# Designing a minibinder for an Acetobacterium GIY-YIG protein

Our target is a GIY-YIG domain-containing protein from Acetobacterium.

Target sequence: MKKSEAKKEIIAAYKEKKSVGGVYIIRNITSGKIFIDTTPNMQGMINRFEFSQKTKTPFTIKFQNEWQNEKDDAFEIEILEELEMGVDQTKKSFKEDLETLKNLWEEKFSGNKFY

Starting binder: SSERERYRRRIRRLLERLRPLISDEEIEILEDAYDDVVDAVDDGDEDELEDAYNFKKFVFEKYYYEREDKESKILLEELVKAQTEFIEFLIALQ

In silico complex, binder last:
Amino acid sequence: MKKSEAKKEIIAAYKEKKSVGGVYIIRNITSGKIFIDTTPNMQGMINRFEFSQKTKTPFTIKFQNEWQNEKDDAFEIEILEELEMGVDQTKKSFKEDLETLKNLWEEKFSGNKFY
Amino acid sequence: SSERERYRRRIRRLLERLRPLISDEEIEILEDAYDDVVDAVDDGDEDELEDAYNFKKFVFEKYYYEREDKESKILLEELVKAQTEFIEFLIALQ
Repeated sequence: MKKSEAKKEIIAAYKEKKSVGGVYIIRNITSGKIFIDTTPNMQGMINRFEFSQKTKTPFTIKFQNEWQNEKDDAFEIEILEELEMGVDQTKKSFKEDLETLKNLWEEKFSGNKFY
Repeated sequence: SSERERYRRRIRRLLERLRPLISDEEIEILEDAYDDVVDAVDDGDEDELEDAYNFKKFVFEKYYYEREDKESKILLEELVKAQTEFIEFLIALQ
């Protein structure tokens, strides 16, 4: 899609939207392996998980063939913690906060097998 | 190889069926996103691959949910599957 006037308006509206991100976990309940990561947009991450299940393509390329070879409900997602971007916070600073939060959560799951 | 060409032929046929149903700009964006993932596999850079794959998935998600006609949605679903299978095949050859 070219940068039309309509596209510029959608991008601007998206940029004005307050960002609610956080840390989430995806579990392969068959193997017990987990994937913990951050997102600056929690709703966007949920949408991606649903699309991945609908299309039978992996949520992340790190899952590769496991996603297609497991039954539809073998992968589960859970929000571990939400984090709102501050009004005057930069995107770089917000990403740093998310990474700090991810590290804390990863420590809580240190006994698990990670992707 | 003949296996590589079978994947590419399937992807090409799906793109040609999709082309009259979505804009030329949308086709170009889908093709560019796919090419970036293939390039990342060839580069052997795991971070580049992850980034390119994530963007490609975002683009397909956006276009899939913006469509209301069943034919476009089916073709987008089949295309994302076919491209992903080829990407996984290429990774396995590394």

Every structure and every change in binding we discuss is computed, not measured.

## Helix 4 and the target's N-terminal helix

Our first trial, K81R/E88Y, is predicted to strengthen binding. Where lysine only grazes the target, R81 hydrogen-bonds to its T55 backbone. Y88 gives up glutamate's hydrogen bond to target Q68, but reaches P58 and I61 and bonds to the backbone of I61 and Q64. Either replacement could be responsible, and both enter the baseline, our best design so far.

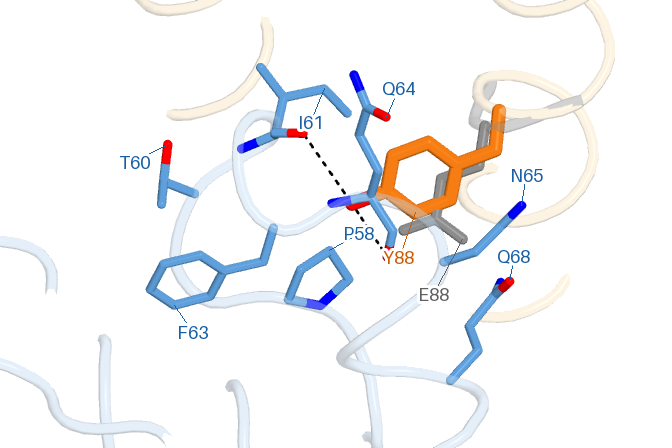
E88Y, with the old side chain in gray overlaid on the new pose, the new one in orange, and target residues including P58, I61 and Q64 in blue. Here and below, any dashes link polar atoms that lie close in one sampled model; the discussion ignores those that don't recur across predictions.

Next, F55Y/Y64R/E85R is predicted to weaken binding greatly. In the baseline, F55 lies against target I10, I11 and Y14, Y64 meets target F51 and K54, and E85 contributes little contact. Disturbing those aromatic contacts may be costly, but the variant cannot be placed reliably, so we cannot tell.

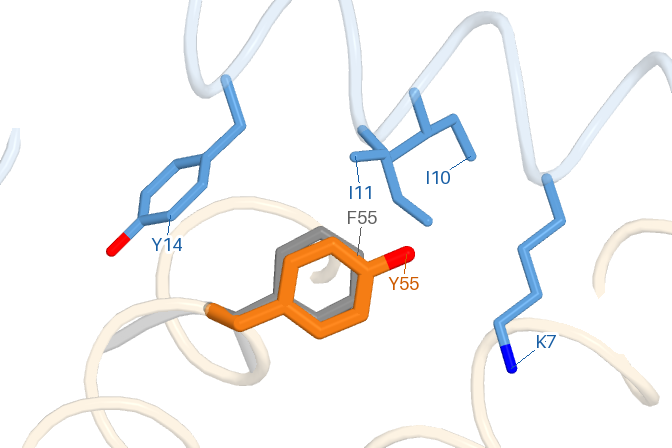
F55Y, overlaid on the baseline pose, near target I10, I11 and Y14.

With I29M/I91D, predicted binding hardly changes. M29 stays against target I10 and trades A6 for K7, while D91 lets go of target I61. Binder D32 also loses its salt bridge to K7. We keep the baseline.

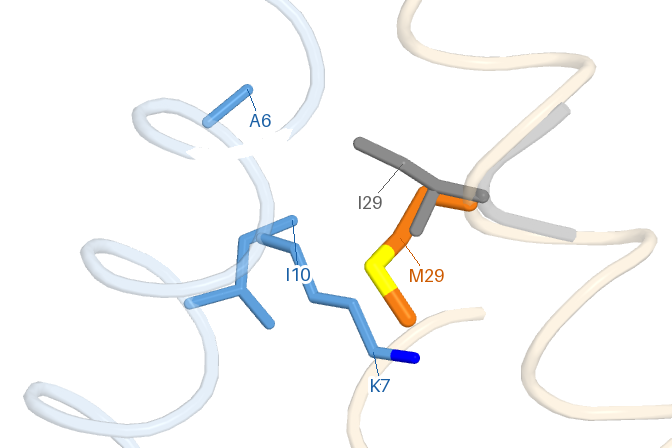
I29M beside target A6, K7 and I10.

Y53M/F55Y/F60L is predicted to weaken binding sharply. Methionine loses Y53's hydrogen bond to the target's P58 backbone and its fit against P58, T60 and I61. Y55 slips off target I10, while L60 still reaches F51. Position 53 is a likely culprit, though it is not tested alone.

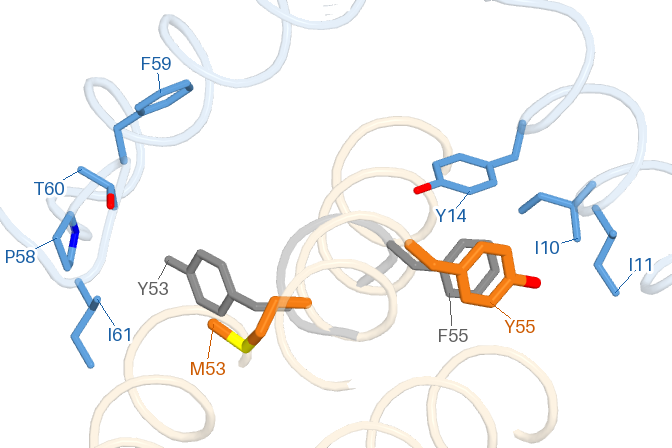
F55Y and Y53M, with target I10, I11, Y14 and P58 through I61.

E85D leaves predicted binding about where it was. Either acid merely brushes target Q68, so shortening it presumably costs little.

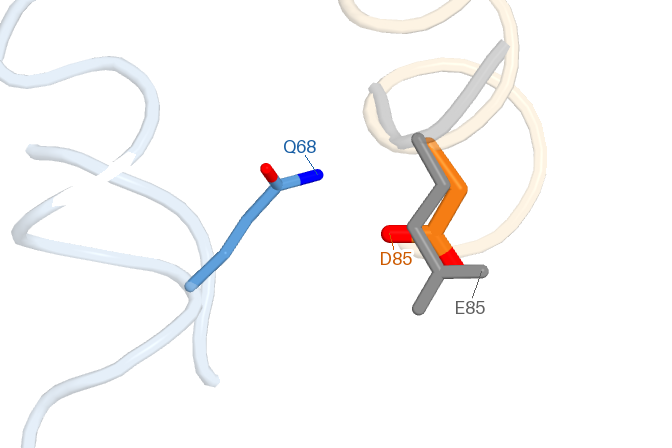
E85D near target Q68.

## Around target F51 and the neighboring loop

Now take V80L, which is predicted to strengthen binding. Valine touches target T55 and T57; leucine keeps both and extends to F51. Its extra carbon probably covers more of that hydrophobic ring, outweighing binder T84's lost contact with T57. This replacement comes alone, so it earns the credit, and we carry it forward.

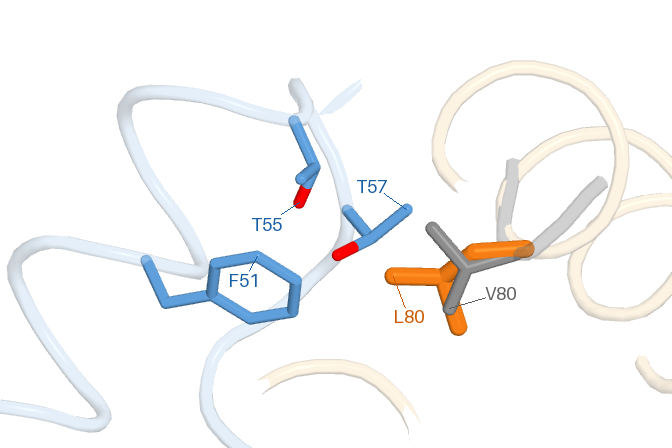
V80L with target F51, T55 and T57.

I29D/N54Q/Y88F is also predicted to strengthen binding. D29 remains against target I10. The longer Q54 preserves a hydrogen bond to target R48 and adds one to the F59 backbone. F88 gives up tyrosine's bond to the target's I61 backbone but gains W67, while binder E50 now bonds to that backbone. We cannot divide the credit, and all three join the baseline.

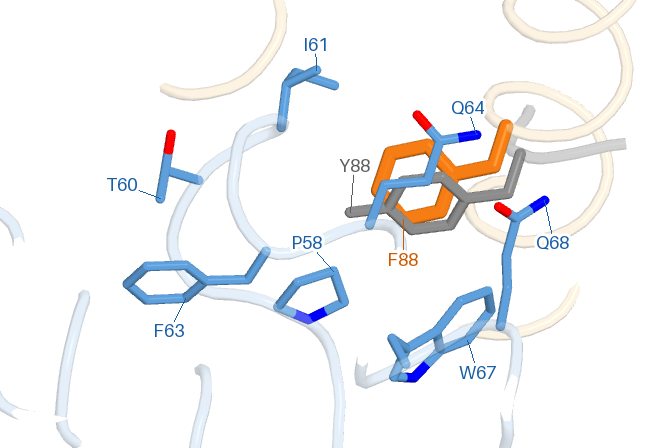
Y88F among target P58, I61, Q64 and W67.

For L30T/K57L/R67A, the prediction is essentially unchanged binding. Binder positions 30 and 67 make no lasting contact. K57, however, hydrogen-bonds to target S52, T57 and the P58 backbone, whereas leucine simply rests on F59. Binder Y53 and Q54 also settle against F59, so new packing may offset the lost bonds. The baseline stands.

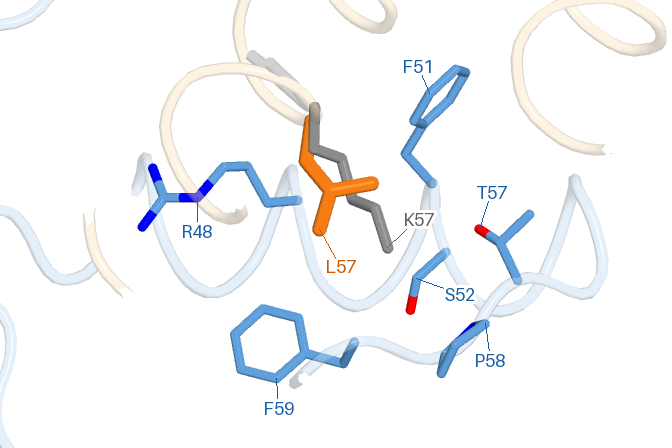
K57L with target S52, T57, P58 and F59.

E50A/E61D/L80M is predicted to weaken binding substantially. Alanine cannot make E50's hydrogen bonds to target T60 and the I61 backbone. The shorter D61 withdraws from target N47 and F51, and M80 loses T57. Any of these losses could contribute.

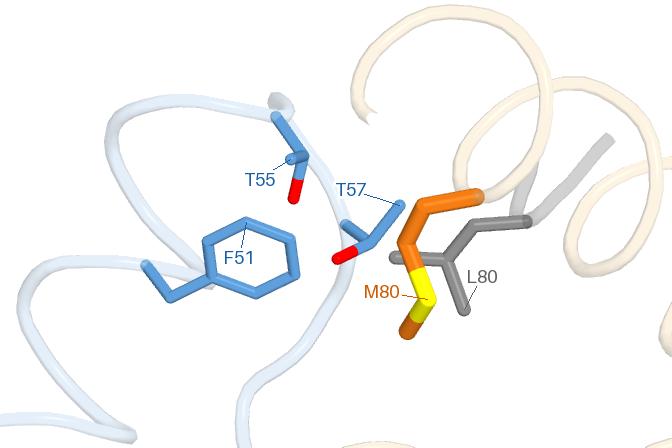
L80M beside target F51, T55 and T57.

We turn to Y53L/T84Y, and predicted binding is much weaker. Y84 adds contact with target T57, but L53 retains only I61, losing the bond to the P58 backbone. Binder E50 and Q54 lose their bonds to the loop's backbone too, suggesting that the disturbance spreads.

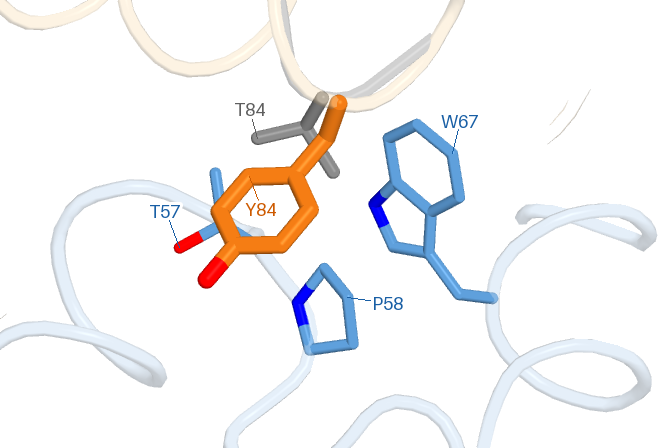
T84Y with target T57, P58 and W67.

## Around target W67 and the interface rim

F88S is predicted to weaken binding. Serine hydrogen-bonds to target Q64 and Q68 but abandons P58, I61 and W67, and binder T84 and E85 also leave W67. Notice the trade: new polar bonds apparently do not repay the loss of a ring against nonpolar surface.

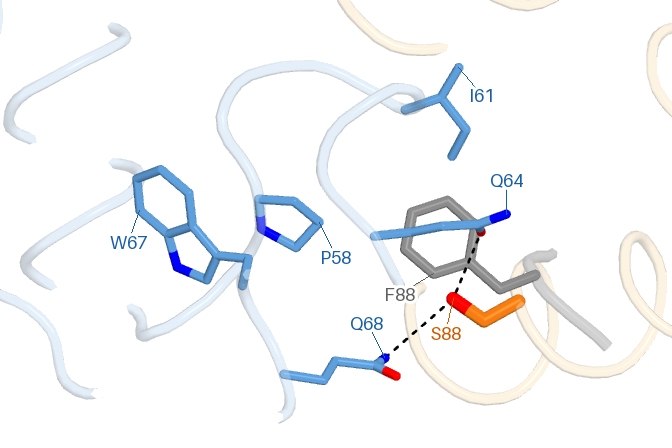
F88S among target P58, I61, Q64, W67 and Q68.

V37A/E85G makes little difference to predicted binding. Binder position 37 has no steady partner, and glycine nearly gives up E85's contact with target W67, which therefore seems dispensable. Neither replacement is kept.

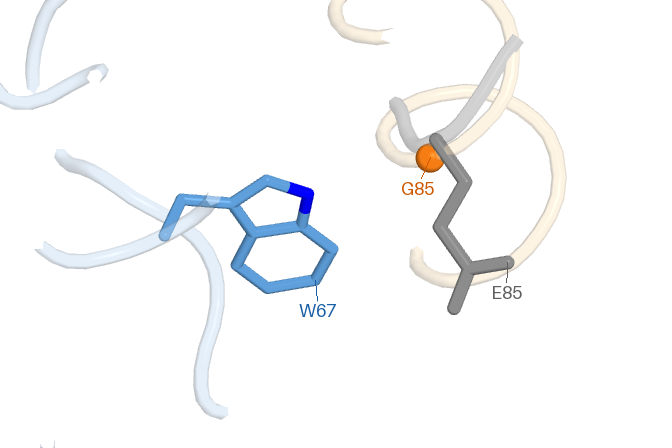
E85G next to target W67.

With D36Q/R81Q, predicted binding again holds level. Q36 loses the salt bridge to target K7, while Q81 preserves the hydrogen bond to the T55 backbone. Perhaps a donor matters more than a charge at binder position 81. We stay with the baseline.

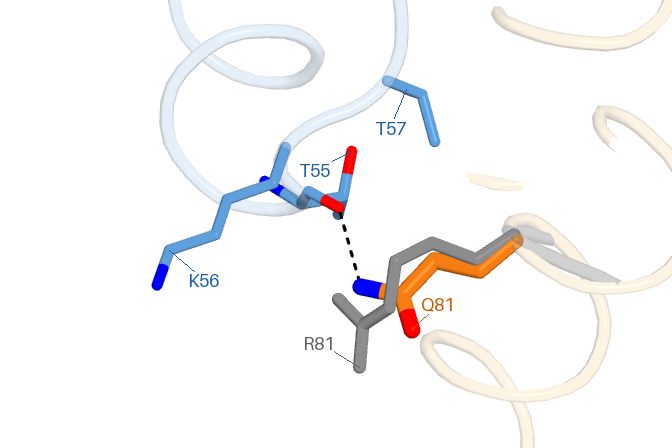
R81Q beside target T55, K56 and T57.

E50Y/F88W is predicted to weaken binding. Y50 lies against target I61 and K62 without glutamate's hydrogen bonds. W88 keeps target P58 and Q64 but loses I61 and W67. The larger ring may fit less well, although either replacement could explain the result.

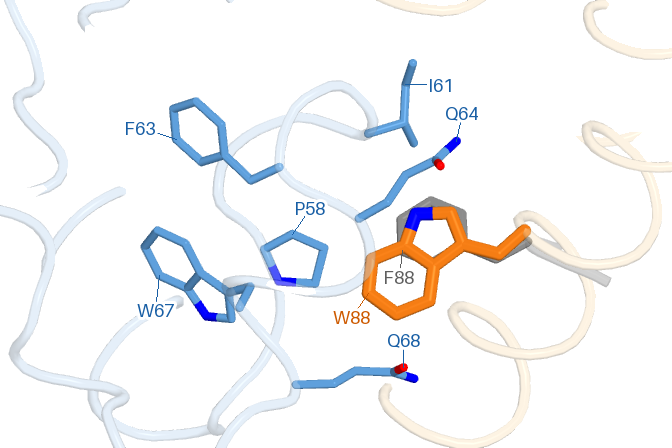
F88W among target P58, I61, Q64 and W67.

E85R/F89Y has no clear effect on predicted binding. Despite the reversed charge, R85 still rests on target W67, and either ring at binder position 89 only skims Q68. Both replacements are set aside.

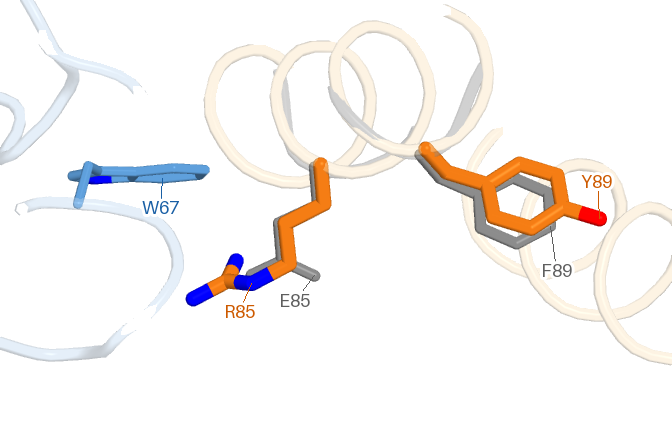
E85R and F89Y with target W67.

For F55M/F88D, we get a prediction of weaker binding. Methionine loses F55's hold on target I10, I11 and Y14. D88 hydrogen-bonds to target Q68 but, like serine, leaves P58, I61 and W67. Lost aromatic packing at either site is a plausible cause.

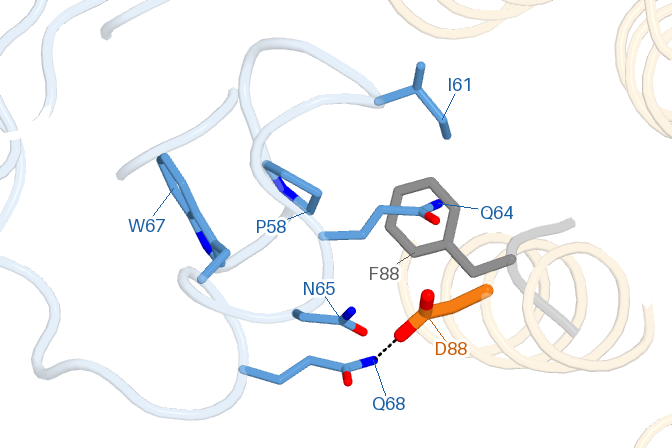
F88D with target P58, I61, Q64, W67 and Q68.

E31R is predicted to leave binding much the same. Neither side chain engages the target steadily, and the few contacts gained elsewhere bring no evident benefit. The baseline keeps glutamate.

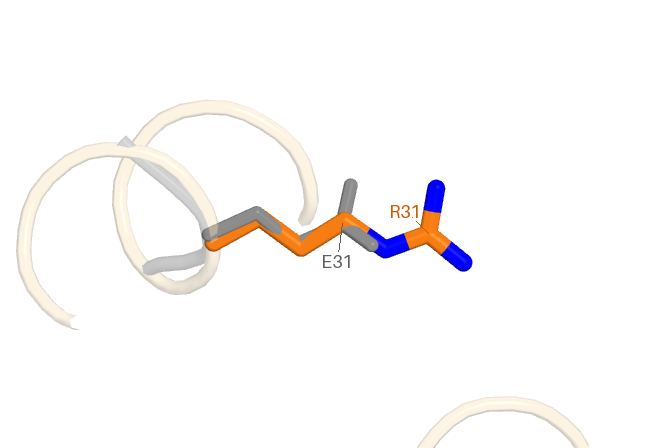
E31R, with no target residue close enough to draw.

E50I/R81M is predicted to weaken binding severely. Nonpolar side chains cannot reproduce E50's hydrogen bonds to target T60 and the I61 backbone, or R81's to the T55 backbone. That explanation is tentative, because the variant has no dependable modelled position.

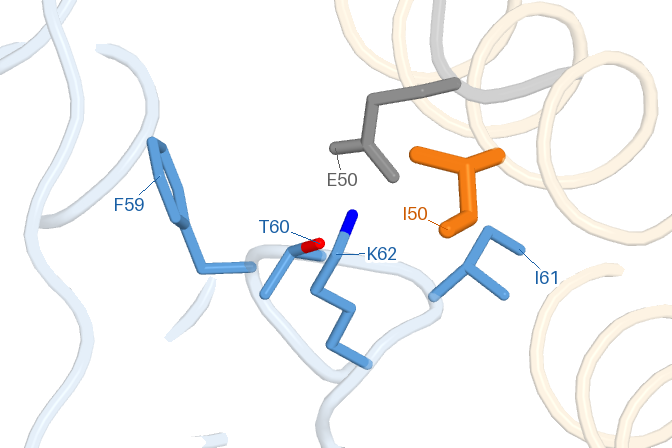
E50I, overlaid on the baseline pose, near target F59, T60, I61 and K62.

## The whole interface

Our best design carries I29D/N54Q/V80L/K81R/E88F and is predicted to bind far more strongly than the starting binder.

Final sequence: SSERERYRRRIRRLLERLRPLISDEEIEDLEDAYDDVVDAVDDGDEDELEDAYQFKKFVFEKYYYEREDKESKILLEELLRAQTEFIFFLIALQ

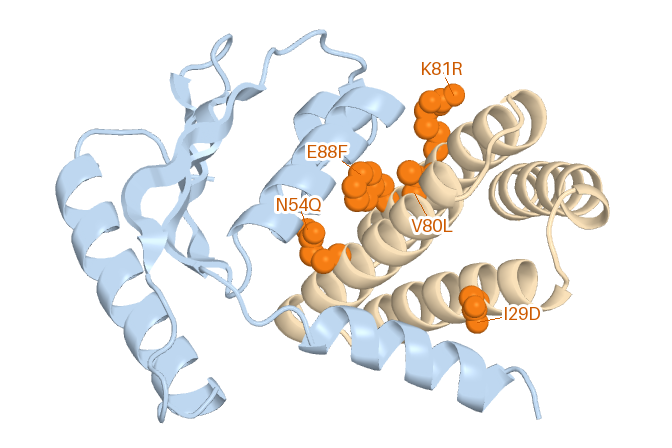
The final complex, with the target in pale blue, the binder in pale orange, and side chains that differ from the start as orange spheres.

So what does this target want? On binder helix 4, the predictions favor well-fitted hydrophobic side chains: leucine at 80 to reach target F51, and phenylalanine at 88 against target P58, I61 and W67. Single replacements support both. Position 81 seems suited to a hydrogen-bond donor facing the target's T55 backbone.

On helix 3, the evidence comes from combined replacements. It favors E50, Y53 and Q54, which hydrogen-bond along the target's loop from P58 to I61, and F55 against the nonpolar patch of target I10, I11 and Y14. Elsewhere, binder positions 31, 37, 85 and 89 tolerate replacement in trials that leave predicted binding unchanged.

The predictions argue against small polar residues at binder position 88 and, less certainly, against tryptophan there, replacing F55, or removing the hydrogen bonds of E50 and Y53.